Designing a nanobody against a SWIM-type domain-containing protein from Thermaceae

Target sequence: MSKLQRIEGFLSRLERAEAILLEGRVHRVEGLPQVYVVRGSEHYLADLERESCTCPDHAKGNTCKHLLAAVLLERAEKRKDREAVETRA

Starting nanobody, numbered sequentially rather than by an antibody scheme: DVQLVESGGGLVQPGGSLRLSCVASGFKYNNNGMGWVRQAPGKGLEWVSYIESNGNLHYADSVEGRFAISRDNAKNTLYLQMNRLKPEDTAVYYCAKEYETEEYGRPVTRFIAGQGTQVTVSS

Backbone model:
């Protein structure tokens, strides 16, 4: 598999992960650090500490769109928290 | 202040039964999805069972036919009846609940889990 094909595959999964985020289907689980529920045909659990997800794609060793969606949500929440603190200053 | 408190865990022999309880408090609505997540020693988290807001029930293949999820809306309590317990059911069991709140003027869906209750199945 060429470098370009690997890049295109990752970009495709990232696009799907962004759709999950924008559709409001990924949620942080309060009480379980770094754990996220990703809603789809089933509910999946993505764990950023273990770098794992309960979906079939991850069970095959792939970096799945659910794990990427959890990463995107975590990054967006950290950005919002930093901005809120700066506004109060 | 939203809260989930699990209870009912303990040590039981293979073939035994336990009933887990999860008391929910501080939530505006009682019909959101709720369920049980477990973590066995050295393993990742998995859904054991859950009730969707529409009432649909789901079970992991490994527990279907042995475990029964239910809830009592008058007591705001979720139950997990665990029968024919096996050593592989040994885990910390967390109650988890979907709920809605408002952040920065917008409605959002959130999930919360309790502190967990230990279930140990051993001879």
């Amino acid at each position: 598999m060429s470098k370009l094909q690997r890049i295109e595959g990752f970009l495709s999964r990232l696009e799907r992960a962004e759709a999950i985020l924008l559709e409001g289907r990924v949620h942080r689980v309060e009480g379980l650090p770094q754990v996220y529920v990703v809603r789809g045909s089933e509910h999946y659990l993505a764990d950023l500490e273990r770098e794992s997800c309960t979906c079939p794609d991850h069970a095959k060793g792939n970096t799945c769109k659910h794990l990427l969606a959890a990463v995107l949500l975590e990054r967006a929440e950290k950005r919002k928290d930093r901005e809120a603190v700066e506004t109060r200053a | 202040d939203v809260q989930l408190v699990e209870s009912g865990g303990g040590l039981v022999q293979p073939g035994g039964s336990l009933r887990l309880s999860c008391v929910a408090s501080g939530f505006k609505y009682n019909n959101n999805g709720m369920g049980w997540v477990r973590q066995a020693p050295g393993k990742g988290l998995e859904w054991v069972s859950y009730i969707e807001s529409n009432g649909n029930l789901h079970y992991a293949d490994s527990v279907e036919g042995r475990f029964a999820i239910s809830r009592d809306n008058a007591k705001n309590t979720l139950y997990l009846q665990m029968n024919r317990l096996k050593p592989e059911d040994t885990a910390v069991y967390y109650c988890a609940k979907e709920y809605e709140t408002e952040e920065y003027g917008r409605p959002v869906t959130r999930f919360i889990a309790g502190q967990g209750t230990q279930v140990t199945v051993s001879s």

All structures and binding changes here are computational predictions, not experimental observations.

1. Problem: Hypothetically, would E100G with F111W make this nanobody worse or better at binding the target? Solution: Better, by prediction. Binder W111 keeps the phenylalanine's packing against target H27, V29 and V37 and its backbone hydrogen bond to target E30, and the larger ring also reaches target H43. Binder position 100 has no stable contact before or after. The added packing may explain the gain, but the edits arrive together, so neither earns sole credit. Both enter the template, the best design so far, on which each candidate is built and judged.

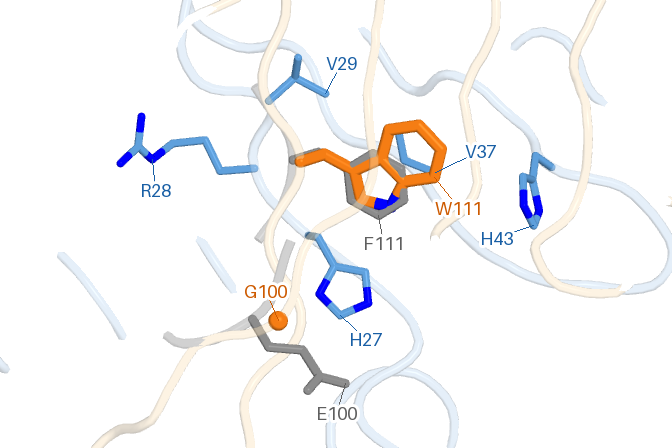
F111W and E100G, with old side chains in gray, new ones in orange, and target H27, R28, V29, V37 and H43 in blue. In every panel, a dashed line is a polar contact in that particular model; a bond that most other predictions lack is treated as absent in the text.

2. Problem: Does W111M cost us anything in binding? Solution: Yes, predicted binding falls sharply. Methionine still meets target V29 and V37 but misses H27 and H43, and binder Y50 loses its hydrogen bond to the target H43 backbone. Binder E98 gains a bond to that histidine, yet a flexible chain seems a poor substitute for a broad ring. The template stays.

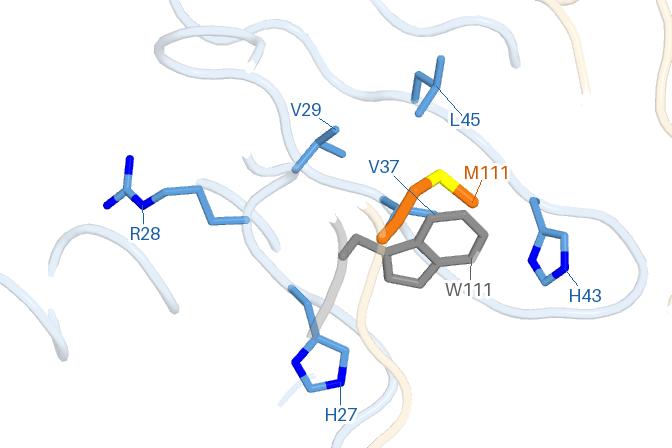
W111M beside target H27, V29, V37 and H43.

3. Problem: So if we introduce T109Y and I112N, does binding go down? Solution: Yes, it is predicted to drop. Binder Y109 keeps the backbone hydrogen bond to target H27 but no longer packs there. Binder N112 still rests against target E30, while binder Y99 loses its hydrogen bond to that glutamate. Either edit could be responsible, and neither is kept.

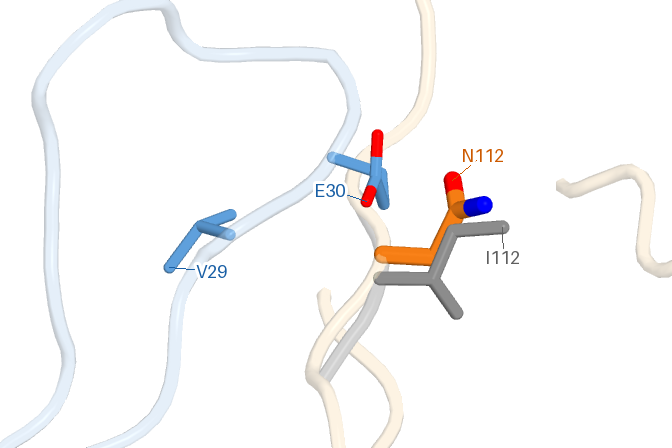
I112N beside target V29 and E30.

4. Problem: Would T109S with W111L make binding worse or better? Solution: Worse, as modelled. Serine only grazes target H27 and R39, and leucine covers target V29 and V37 without reaching either histidine. The salt bridge from binder R110 to target E30 also goes. Both smaller side chains plausibly give up useful packing, and the template stands.

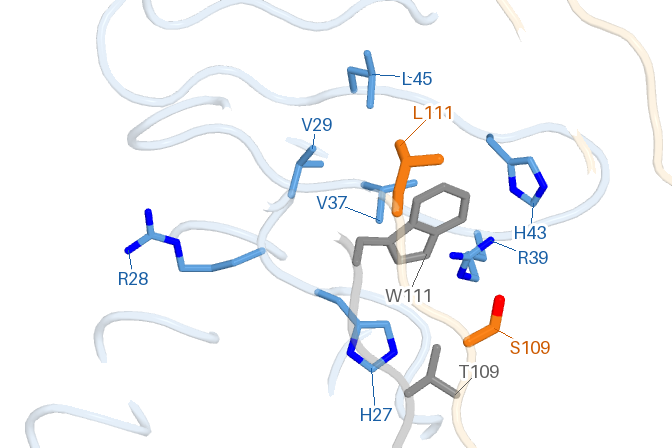
W111L and T109S near target H27, V29, V37, R39 and H43.

5. Problem: Do Y99L and W111Q cost us any binding? Solution: Yes, the predicted loss is large. The edits remove a tyrosine that bonds to target E30 and the ring that spans the target's histidines and valines. No reliable bound arrangement emerges, so there are no new contacts to interpret. Both are discarded.

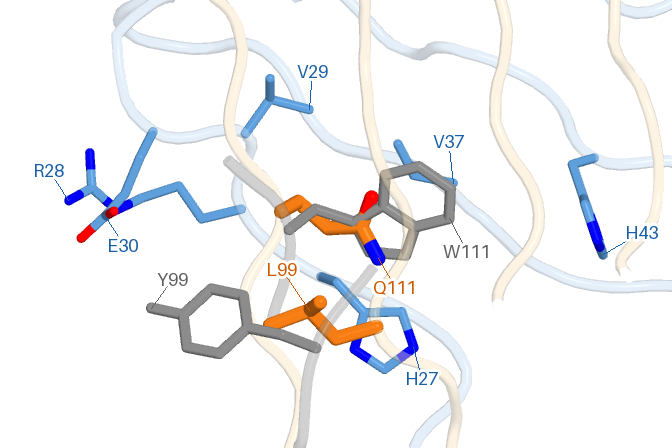
W111Q and Y99L with target H27, V29, E30, V37 and H43.

6. Problem: If we introduce T109P, does binding go down? Solution: Yes, computed binding drops steeply. Proline retains both the packing and the backbone hydrogen bond with target H27, so the contacts do not explain this. Its ring restricts the backbone and might strain the binder loop. The template keeps T109.

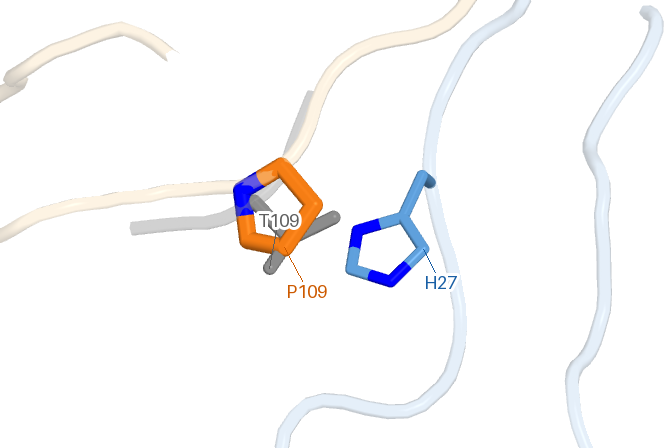
T109P beside target H27.

7. Problem: Hypothetically, would Y50N make the nanobody a worse binder or a better one? Solution: Worse, in the prediction. Tyrosine lies against target H43 and hydrogen bonds to its backbone, whereas asparagine makes no lasting contact. It is probably too short to bridge the gap, and binder Y50 stays.

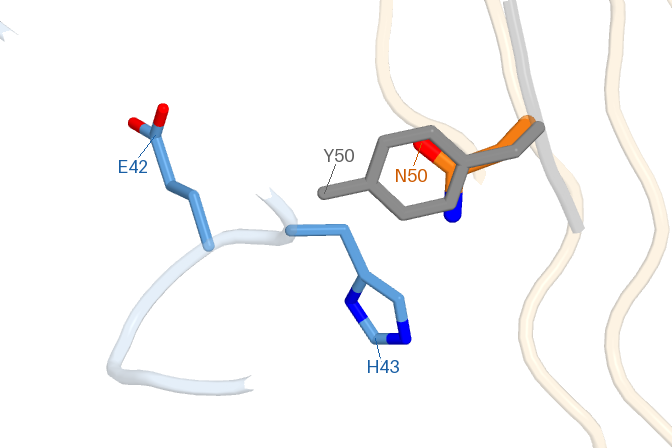
Y50N near target E42 and H43.

8. Problem: Does M34S cost us anything in binding? Solution: No, it gains predicted binding. Neither methionine nor serine makes steady contact with the target, so the contacts offer no explanation. This position usually faces a nanobody's core, where a smaller residue might shift nearby loops. M34S joins the template.

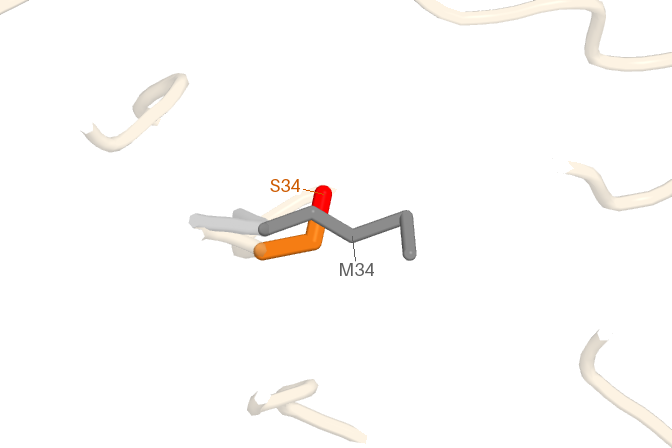
M34S, with no target residue near enough to draw.

9. Problem: So if we introduce Y99T, does binding go down? Solution: Yes, a large drop is predicted. Tyrosine hydrogen bonds to target E30, while threonine has no stable target contact. It too carries a hydroxyl, which suggests that tyrosine's reach or bulk matters. The template is unchanged.

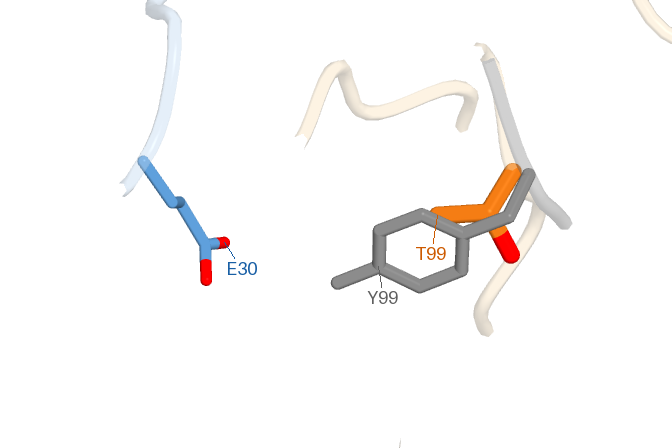
Y99T near target E30.

10. Problem: Would Y50I with I112V make binding worse or better? Solution: Worse, as computed. Binder V112 still touches target E30, and binder I50 still touches target H43, but its side chain cannot hydrogen bond. Losing Y50's bond to the target H43 backbone is a plausible cause, although binder W47 gains one and I112V may contribute. Neither edit is kept.

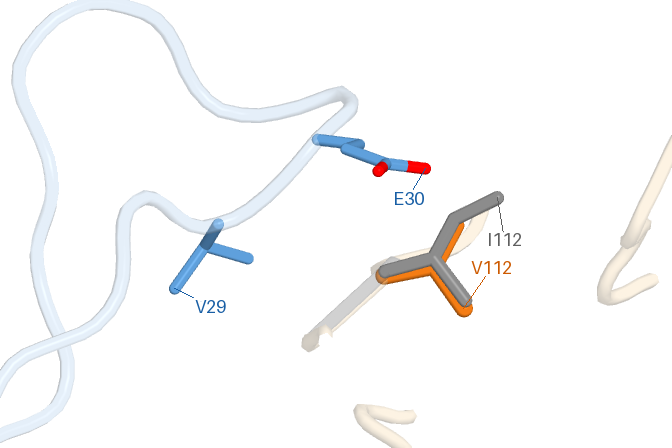
I112V beside target V29 and E30.

11. Problem: Does Y50H cost us any binding? Solution: Yes, predicted binding is lost. Histidine preserves packing against target H43 but not the hydrogen bond to its backbone. Binder W47 again picks up such a bond, while losing contact with target V37. A ring alone appears insufficient, so the template retains tyrosine with its far-reaching hydroxyl.

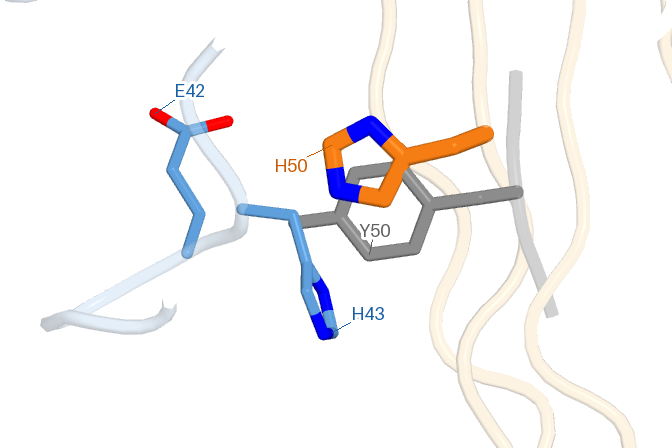
Y50H near target E42 and H43.

12. Problem: If we introduce W111S, does binding go down? Solution: Yes, modelled binding falls a long way, and the candidate cannot be placed on the target with confidence. Small, polar serine presumably cannot replace a ring that covers four target side chains. Binder W111 remains.

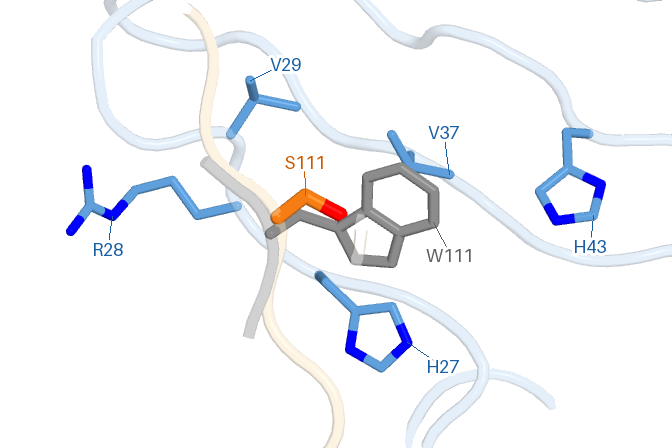
W111S with target H27, V29, V37 and H43.

13. Problem: Hypothetically, would Y50S with R110Y make binding worse or better? Solution: Far worse, by prediction. Neither new residue holds a target contact, so binder position 50 lets go of target H43 and position 110 loses its salt bridge to target E30. Binder Y99 also stops bonding to that glutamate. The two effects cannot be separated, and the candidate is dropped.

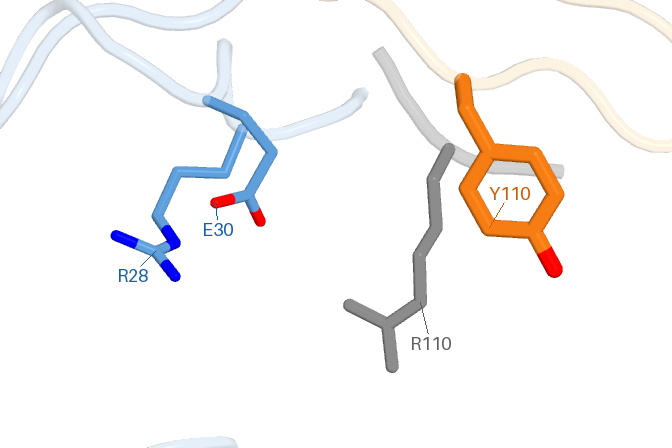
R110Y near target R28 and E30.

14. Problem: Does T109P cost us binding now that the template carries S34? Solution: Yes, the predicted loss is again large. The contacts with target H27 once more survive and leave the result unexplained. Backbone restriction remains a possibility, and the template stands.

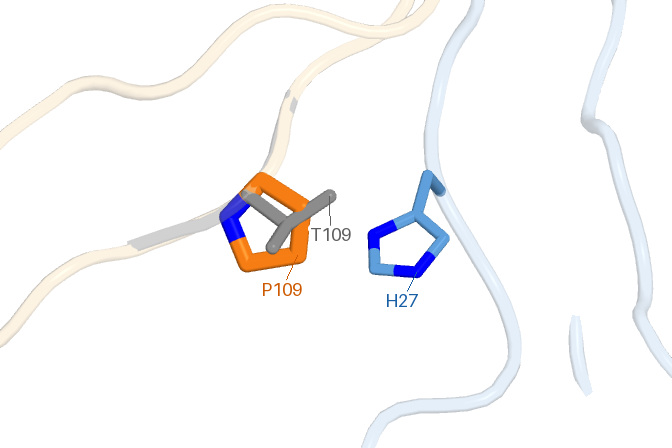
T109P next to target H27.

15. Problem: So if we introduce R110L, does binding go down? Solution: No, it is predicted to go up. Arginine forms a salt bridge with target E30 but sits near the like charge of target R28. Leucine packs against both, plausibly removing repulsion while covering their carbon stems. Binder E103 gains a salt bridge to target R28, though it also nears the like charge of target E77, and binder H58 gains a hydrogen bond to target E42. Binder Y99 loses its bond to target E30, so that bond appears dispensable here. R110L joins the template.

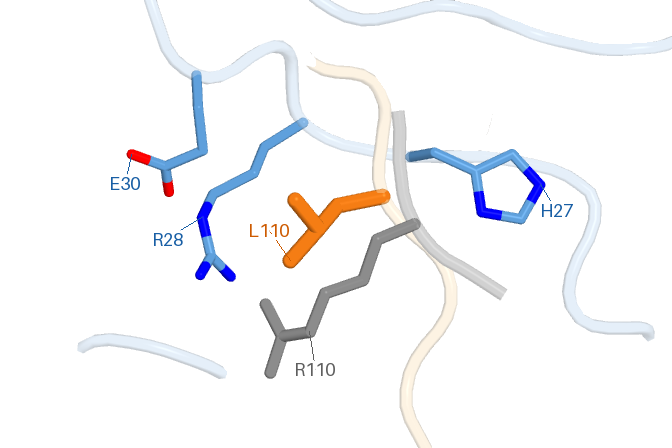
R110L beside target H27, R28 and E30.

16. Problem: Would L110E with W111Y make binding worse or better? Solution: Much worse, as modelled, with no dependable binding geometry to inspect. Glutamate might repel target E30 where leucine packs, and tyrosine offers less surface than tryptophan, but this pair isolates neither effect. The template stays.

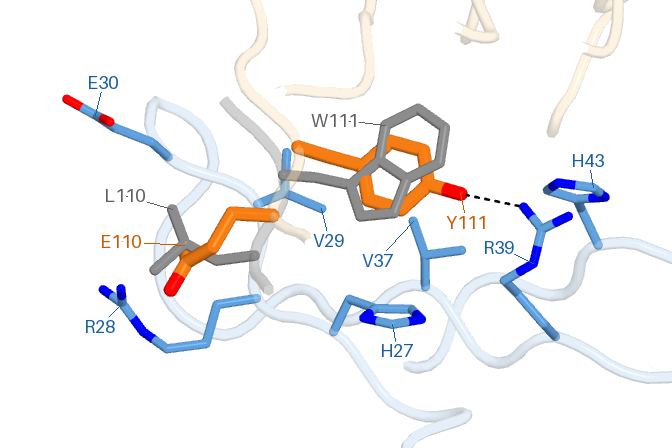
W111Y and L110E with target H27, R28, V29, E30, V37 and H43.

17. Problem: Does W111F cost us anything in binding? Solution: Yes, computed binding weakens. Phenylalanine keeps the backbone bonds to target R28 and E30 and the packing on H27, V29 and V37, but misses target H43. Binder Y50 and H58 also lose their hydrogen bonds. This lone reversal supports a role for tryptophan in the first candidate's gain, and W111 is retained.

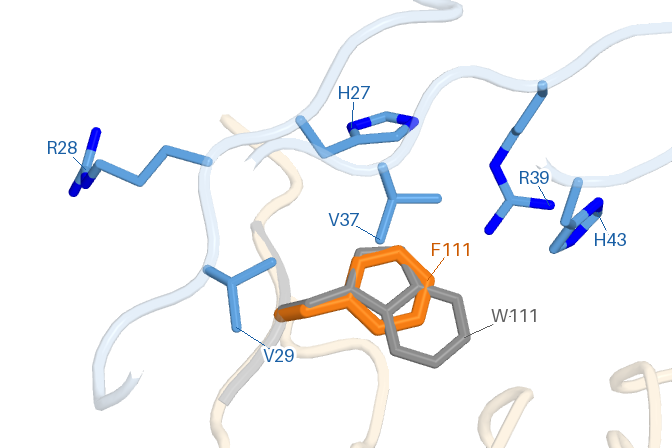
W111F beside target H27, V29, V37 and H43.

18. Problem: If we introduce L110E alone, does binding go down? Solution: Yes, predicted binding drops heavily. Packing against target R28 and E30 gives way to a negative charge close to E30, and binder H58 loses its bond to target E42. Repulsion and lost packing probably both count. The template keeps leucine.

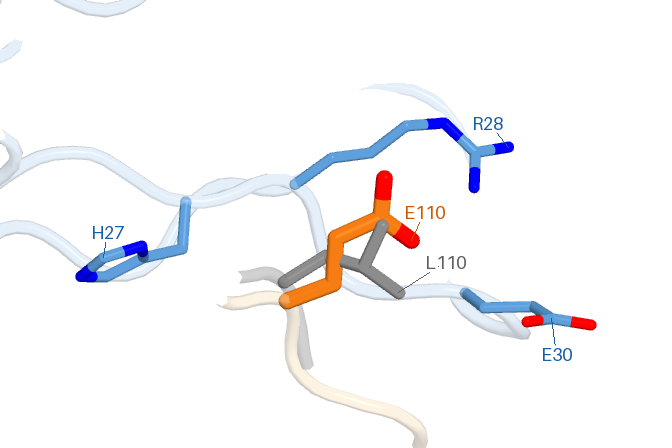
L110E near target H27, R28 and E30.

19. Problem: Hypothetically, would T109A make binding worse or better? Solution: Far worse, in the prediction. Alanine keeps the backbone hydrogen bond to target H27 but loses the packing. Binder H58 no longer bonds to target E42, although binder K43 gains a backbone bond to target R50. Alongside the proline results, this suggests that threonine supplies both a close fit and a suitable loop shape. T109 stays.

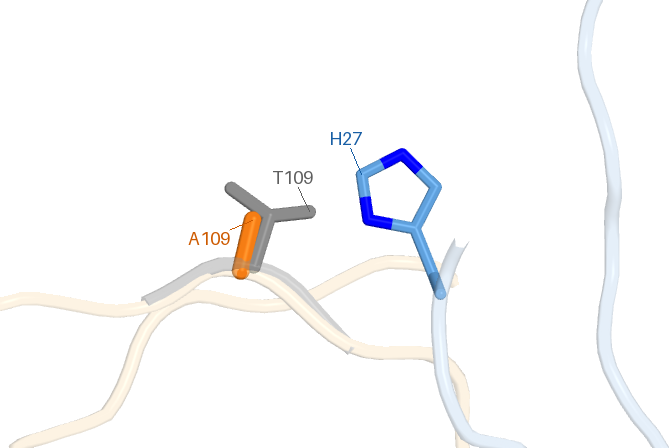
T109A beside target H27.

The best design carries M34S, E100G, R110L and F111W, and is predicted to bind far better than the start, with a confidently modelled interface.

Final sequence: DVQLVESGGGLVQPGGSLRLSCVASGFKYNNNGSGWVRQAPGKGLEWVSYIESNGNLHYADSVEGRFAISRDNAKNTLYLQMNRLKPEDTAVYYCAKEYGTEEYGRPVTLWIAGQGTQVTVSS

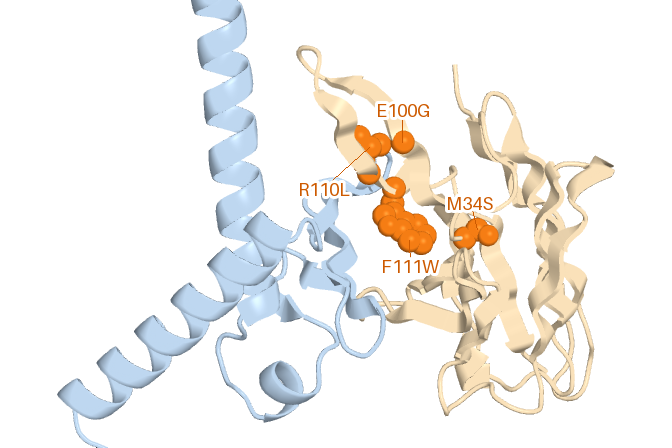
The final complex, with the target in pale blue, the binder in pale orange and side chains that differ from the start as orange spheres.

The predictions favor a binder whose residues 109 to 113 lie along target residues 27 to 32, held by backbone hydrogen bonds and close packing. They prefer threonine at binder 109 against target H27, nonpolar leucine at 110 across the oppositely charged target R28 and E30, and tryptophan at 111 spanning target H27, V29, V37 and H43. Tyrosine is preferred at binder 50, where it reaches the target H43 backbone, and at 99, although its hydrogen bond does not persist. Serine at binder 34 helps without a steady contact, while G100 is never tested alone.

The modelled interface also includes binder W47 against target V37, H43, Y44 and L45, and binder Y104 against target K80, D81 and A84, though no candidate edits either. The predictions argue against smaller side chains at binder 50, 99 or 111, proline or alanine at 109, and charge at 110, especially a negative one beside target E30.